Editing a minibinder against sea cucumber GADD45 alpha

The target was the putative growth arrest and DNA damage-inducible protein GADD45 alpha, isoform X1, from Aspidochirotida.

Target sequence: MTLGEGDFPTRINAAYEYEAGDLLKEVILQAKGENRITCGVYQVASKLNMNPKAVLLCLYADDCVADDVLSMHFALIKAFCWENTVPLMKASNHDALYELLKDMRVVPRTSSKGEDHEDDFPIGESVAVTPEDTFCVLIEVPEHKSESEDELLHHHHNMAQCNPLPMARLAS

Starting minibinder: DDFDFDFAAAAAAADDEDDYERRRKYVRNVMEKVLEKLKELIESASDDNAERIQAAMAILMMFLRRFRRN

Folding the sequences together gives this model.
Amino acid sequence: MTLGEGDFPTRINAAYEYEAGDLLKEVILQAKGENRITCGVYQVASKLNMNPKAVLLCLYADDCVADDVLSMHFALIKAFCWENTVPLMKASNHDALYELLKDMRVVPRTSSKGEDHEDDFPIGESVAVTPEDTFCVLIEVPEHKSESEDELLHHHHNMAQCNPLPMARLAS
Amino acid sequence: DDFDFDFAAAAAAADDEDDYERRRKYVRNVMEKVLEKLKELIESASDDNAERIQAAMAILMMFLRRFRRN
């Protein structure tokens, strides 16, 4: 790719977004194996609220947002990440994202009890992740970032210069 | 569109002080708009939307409390 060529519009953007998508897939699989992933908009918001500096990347994945309430969820997450300098990325191809995460568990908001005590006894019962649980996903920082994580954040930073919600496209 | 809360309008560069004040004003406006919309939706909530609306309210209260501490 030569500097300054005139195919910056859709074609270069799509290729760059698919490159970010390949990195994102690798980062997700690594974070899943290290138990650093949180699914579900409420659970993500709770994690962000507790310690935004411990967040590597927050993901929003909705290929078509036609629901006013889901839009409000996303607006709150967007505003928080912007205010607290948390990297936020849009993941396109939600079906592919769900396929990466469908074996995970989530504690539903309605089955969660207020944590009265910090010991290891589970308060809520976990259930299988639903597709809606993967519209919003959070990845915590690792002890040491991998090369893929460094590269993904580099792609995010470059894209964020022009678009405050950079996109990563996951291949099927 | 999710651009009802579009950060592009806040992208104009300013001094650190002006950028901080603009960020806080913009974030406050976003939270206020969400609250107004949630009030409208509470009257029309279905069972399917009731959980999503309650989640939005819970998130809003959580973020608002943190926002006020700053």

All structures and binding outcomes below were computed, and none rests on a measurement.

The first step made D2L, E51D and R66M in the binder, and the variant's predicted binding paralleled that of the starting design, which remained the incumbent. Residue 2 had no lasting contact in either form, and the shorter D51 kept the salt bridge to target R109. M66 gave up arginine's hydrogen bond to the backbone of target N49 but lay against N49, P52 and F80, suggesting that nonpolar contact could serve there too.

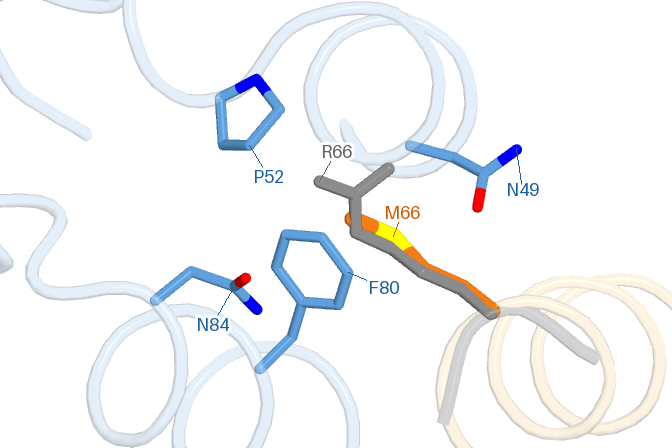
R66M beside target N49, P52, F80 and N84, with the old side chain gray, the new one orange and target residues blue. These views use one predicted model apiece and draw its polar contacts as dashes; a bond that most other predictions lack is treated as absent in the text.

The paired edits L41W and A58P hurt predicted binding. On the second helix, tryptophan reached target D68 and M72, where leucine had only grazed V69 and M72. On the third, P58 still met target Y42, but proline lacks the amide hydrogen that a helix normally uses and may have strained it. Salt bridges from binder E51 to target R109 and from binder R52 to target D67 were also lost. Neither edit could be blamed alone.

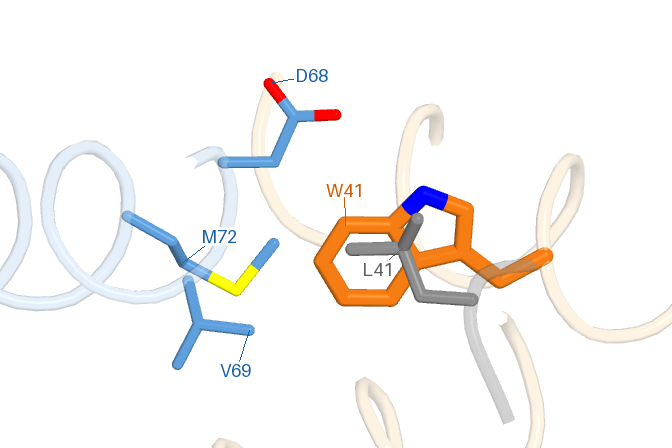
L41W beside target D68, V69 and M72.

Where V30A, Q54E and A55I were made, modelled affinity was preserved. A30 lost valine's faint contact with target A75 and A79, while the larger I55 settled against target H73. E54 turned a hydrogen bond with target R109 into a salt bridge, but binder E51 lost its own bridge to that arginine, so one charge pair apparently just replaced another.

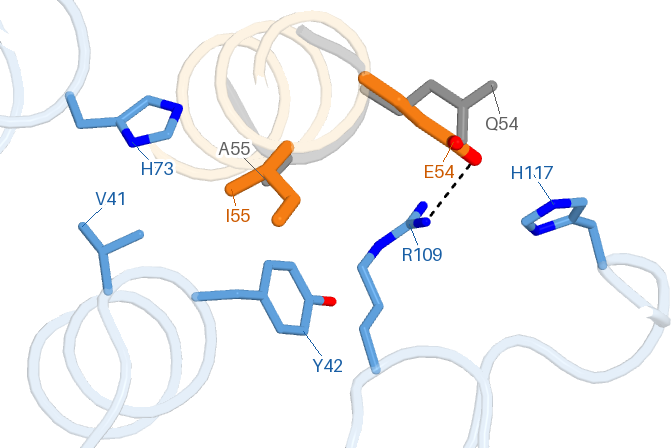
A55I and Q54E beside target V41, Y42, H73, R109 and H117.

E51Y and L60V were evaluated together, and the computed effect on binding was neutral. Y51 made no stable contact, and both its predecessor's salt bridge and binder Q54's hydrogen bond to target R109 disappeared. The smaller V60 still reached target L76. The polar links to R109 thus looked dispensable, although new contacts from binder M31 to target A79 and F80 may have compensated.

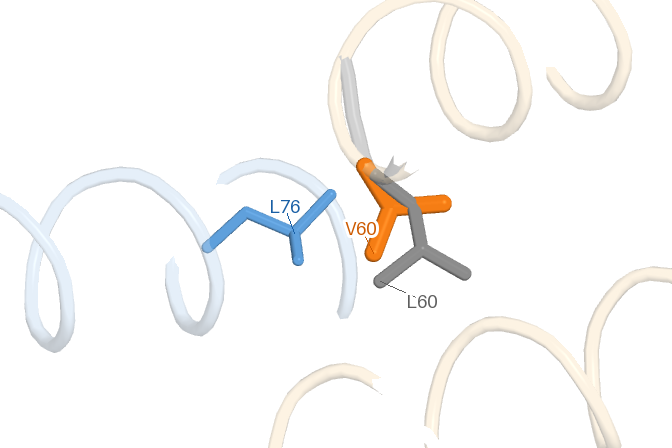
L60V beside target L76.

K37V with A56G seemed to do nothing for predicted binding. Valine rested on target M72 as lysine had, implying that this contact needed hydrocarbon more than charge. G56 formed a backbone hydrogen bond to target H73, which alanine had only brushed, while binder R52 lost its packing against that histidine.

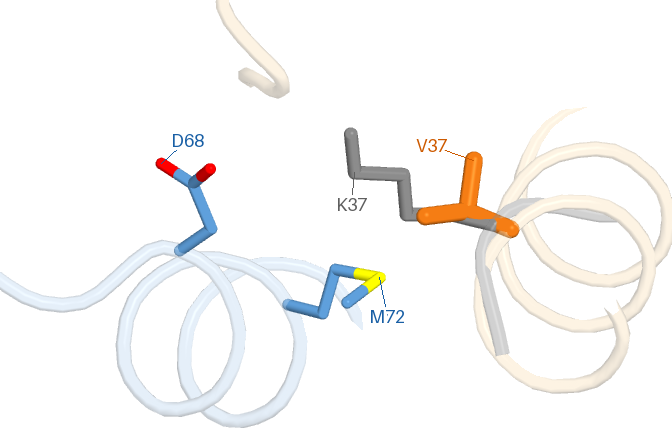
K37V beside target D68 and M72.

The variant carrying Y26M and R66F also matched the incumbent in predicted binding. M26 leaned on target W82, which tyrosine had scarcely reached. F66 lost the backbone hydrogen bond to target N49 but covered N49, P52, F80 and N84. As with methionine, a large nonpolar residue appeared to be an even trade for R66.

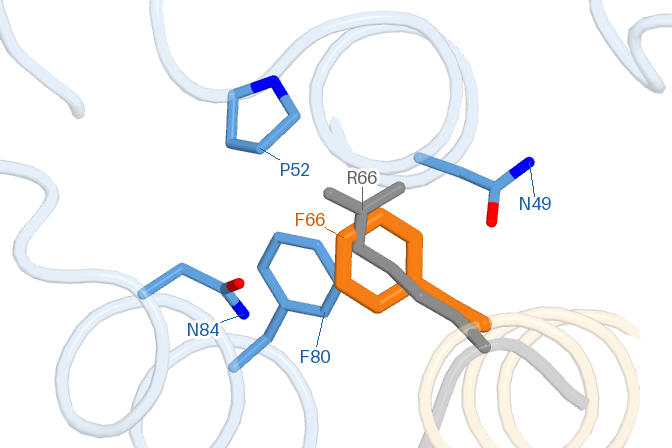
R66F beside target N49, P52, F80 and N84.

The combination of D16G, Y26F and A55T helped predicted binding, and this variant became the incumbent. G16 sat in a loop with no lasting target contact, like the aspartate before it. F26, a tyrosine without its hydroxyl, closed onto target W82, and T55 filled more space than alanine against target H73. Binder F3, A8 and V30 gained contacts with target S71, P164 and A75, respectively. Tighter packing was a plausible cause, but M26 and I55 had reached the same partners without benefit, and no single edit could be credited.

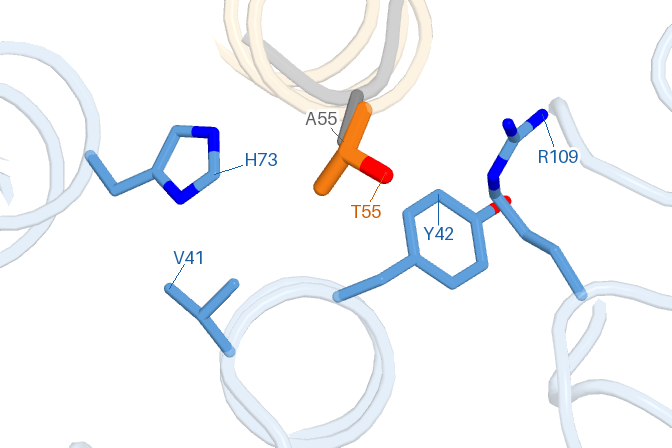
A55T beside target V41, Y42, H73 and R109.

With A11V, A14E and V27L, modelled affinity held steady, and the edits were not kept. On the first helix, V11 added target W82 to its contact with P164, whereas E14 lost alanine's light touch on W82. L27 extended from target A79 and E83 to F80, but binder F67 left E83. The broader nonpolar coverage brought no net gain.

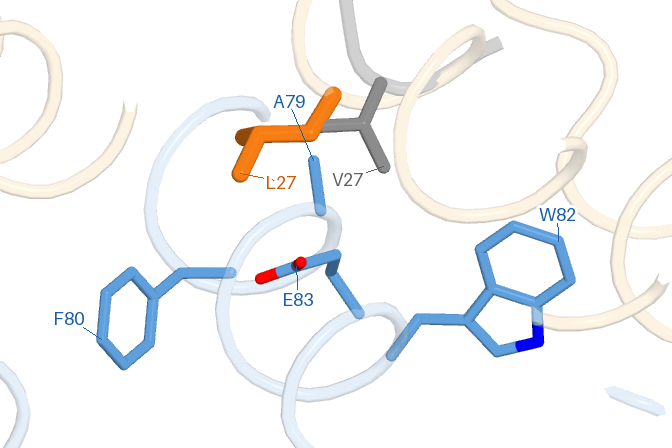
V27L beside target A79, F80, W82 and E83.

F7L, F63H and R66E were assessed together, and the prediction was strongly unfavorable. The variant could not be placed reliably on the target, so only the old contacts offered clues. F7 had lain against target K78, A79 and L165, and F63 against target A45, L76, I77 and F80. A polar histidine would be expected to suit that hydrophobic patch poorly. The shorter L7 and the charge reversal at binder position 66, beside target P52 and F80, could also have contributed.

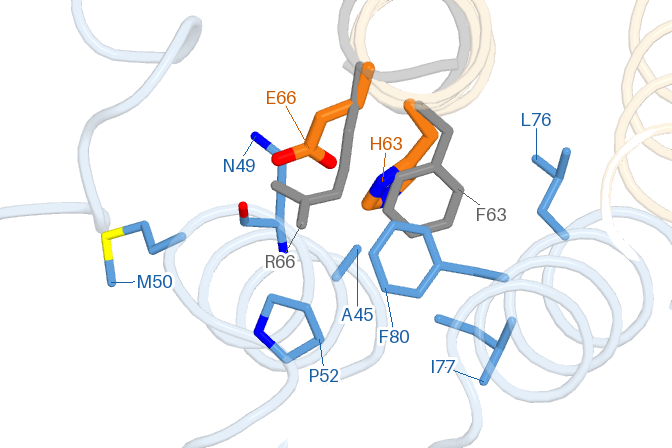
F63H and R66E, laid onto the earlier design's pose, beside target A45, N49, M50, P52, L76, I77 and F80.

I59Y with L60W seemed to hurt predicted binding, and the binder shifted on the target. I59 had fitted among target V41, Y42, A45 and L76, but tyrosine kept only Y42, adding a hydrogen bond to its backbone. W60 spread from target L76 across V41, Y42, A45, H73 and F80 and hydrogen-bonded to H73. Binder E51 lost target R109, and binder R52 lost target L70. Despite their new contacts, the two rings were probably too bulky together for the original fit.

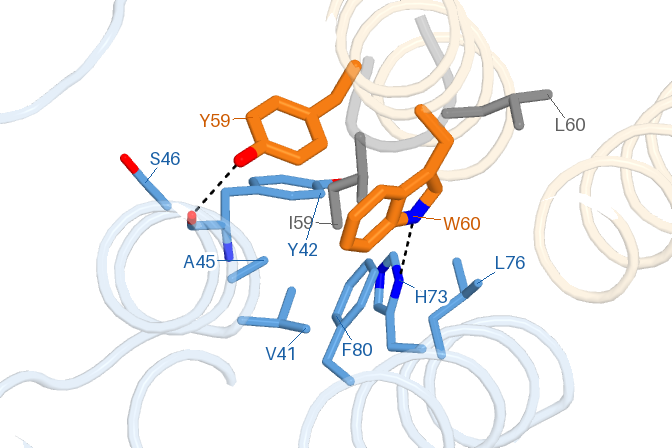
I59Y and L60W beside target V41, Y42, A45, S46, H73, L76 and F80, with the old binder laid onto the new pose.

The variant with R22K and M62F outperformed the incumbent in predicted binding and replaced it. Residue 22 kept its charge and made no persistent contact either way. F62 met the same target residues as methionine, Y42, A45, S46 and N49, and its flat, rigid ring may have covered them more snugly. It was the likelier contributor, though it was never tested alone. Binder A11 also gained target W82, and binder R23 formed a salt bridge with target E83.

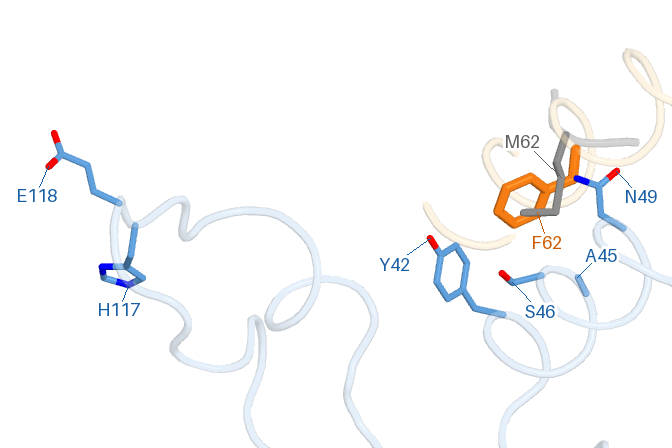
M62F beside target Y42, A45, S46, N49, H117 and E118.

The edits F7I and E51K sharply hurt predicted binding. Isoleucine kept target L165 and met P164 but let go of K78, A79 and W82. Binder F5 moved onto those three residues, while binder A11 lost W82 and P164. K51 replaced the salt bridge to target R109 with a like charge that hardly touched it. Since losing that bridge had been tolerated before, the missing ring, charge repulsion or both were more plausible causes.

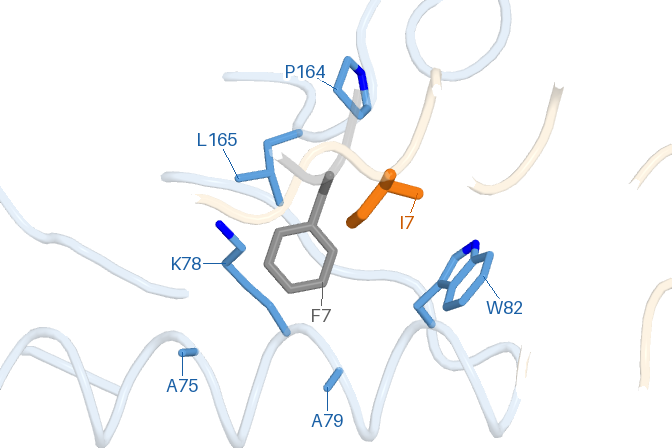
F7I beside target A75, K78, A79, W82, P164 and L165.

Where V27M and R66N were made, modelled affinity slipped. M27 added target F80 to its contacts with A79 and E83, just as leucine had without harm. The short N66 kept target F80 but lost P52 and the hydrogen bond to N49. Binder R23 also lost its bridge to target E83, and binder I59 lost target Y42. These losses may have added up, but the pair did not reveal which edit was responsible.

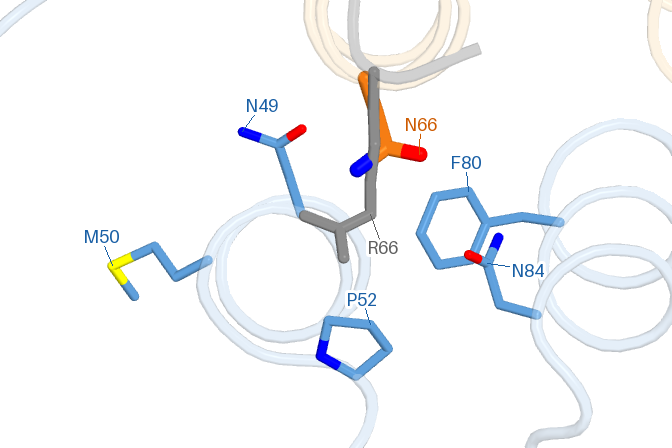
R66N beside target N49, M50, P52, F80 and N84.

I53G, Q54V and F63G were evaluated as a set, and the computed result was markedly unfavorable, with no trustworthy binding pose. The edits removed the side chain that had met target V69, the one that had hydrogen-bonded to target R109, and the ring that had spanned target A45, L48, L76, I77 and F80. Emptying that hydrophobic patch was a likely cause, although two new glycines could also have destabilized the third helix.

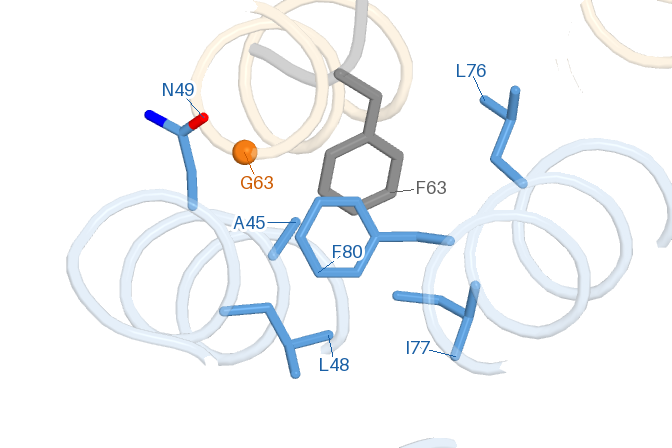
F63G, laid onto the earlier design's pose, beside target A45, L48, N49, L76, I77 and F80.

E43A, D48S and R66N appeared to leave predicted binding unchanged. Binder positions 43 and 48 had no stable contact before or after. N66 again lost target N49 and P52 and kept F80, but here it hydrogen-bonded to target N84. Asparagine could therefore be tolerated, and the earlier decline may have depended on its pairing with V27M.

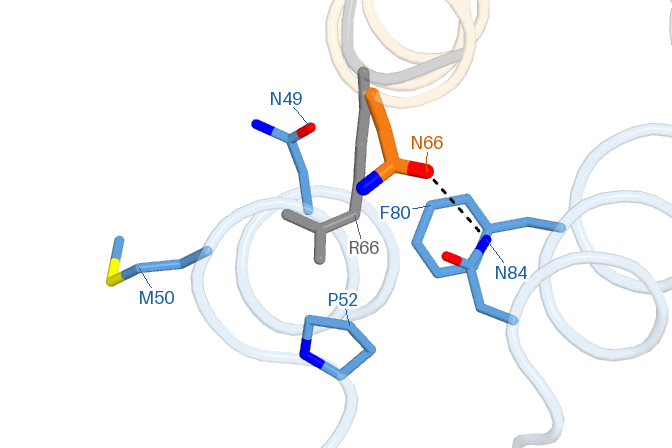
R66N beside target N49, M50, P52, F80 and N84.

The variant bearing F3I, A10L and A14S fell short of the incumbent in predicted binding. In the N-terminal loop, I3 kept target M72 but lost S71. L10 met target W82 as alanine had, while the more polar S14 only skimmed it. Binder F5, A11 and R23 lost target A75, W82 and E83, respectively, suggesting that the edits together loosened this end of the interface.

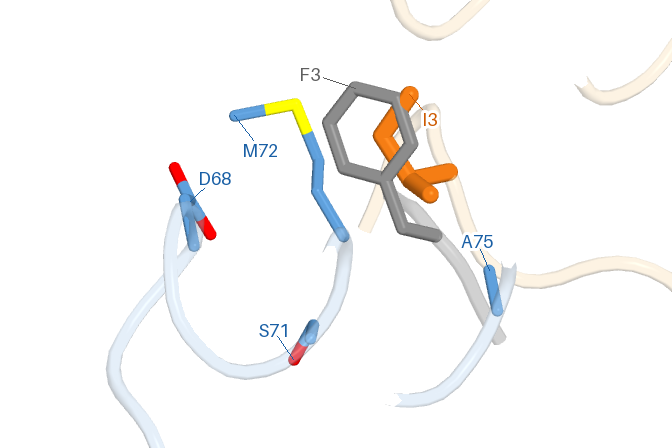
F3I beside target D68, S71, M72 and A75.

The best design overall was the incumbent from step 11, which carried D16G, R22K, Y26F, A55T and M62F. It was predicted to bind better than the starting design, with a confidently modelled interface.

Final minibinder: DDFDFDFAAAAAAADGEDDYEKRRKFVRNVMEKVLEKLKELIESASDDNAERIQTAMAILMFFLRRFRRN

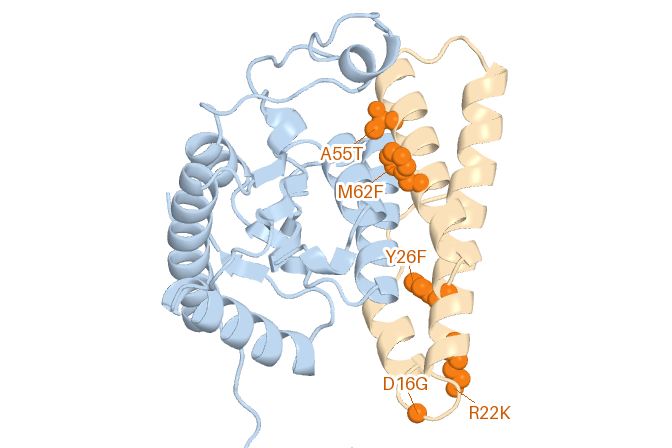
The whole final complex, with the target pale blue, the binder pale orange and side chains that differ from the start as orange spheres.

The predictions favored a largely hydrophobic interface centered on the binder's third helix, though grouped edits made each preference an inference. They favored phenylalanine at 63 against target L76, I77 and F80, phenylalanine at 62 beside target Y42 and A45, moderate aliphatic side chains at 59 and 60, and threonine at 55 by target H73. Around target W82, the preferred arrangement was F7 and F26 with alanines at 10 and 14, while F3 covered target S71 and M72. Binder R52 bridged target D67 and E132, and binder R23 and R24 bridged target E83, but these were never edited. Position 66 tolerated several uncharged replacements, and the links to target R109 were flexible. The predictions argued against replacing F7 or F63, crowding 59 and 60 with large rings, and putting proline or multiple glycines in the third helix, and more tentatively against reversing the charge at 51 or 66.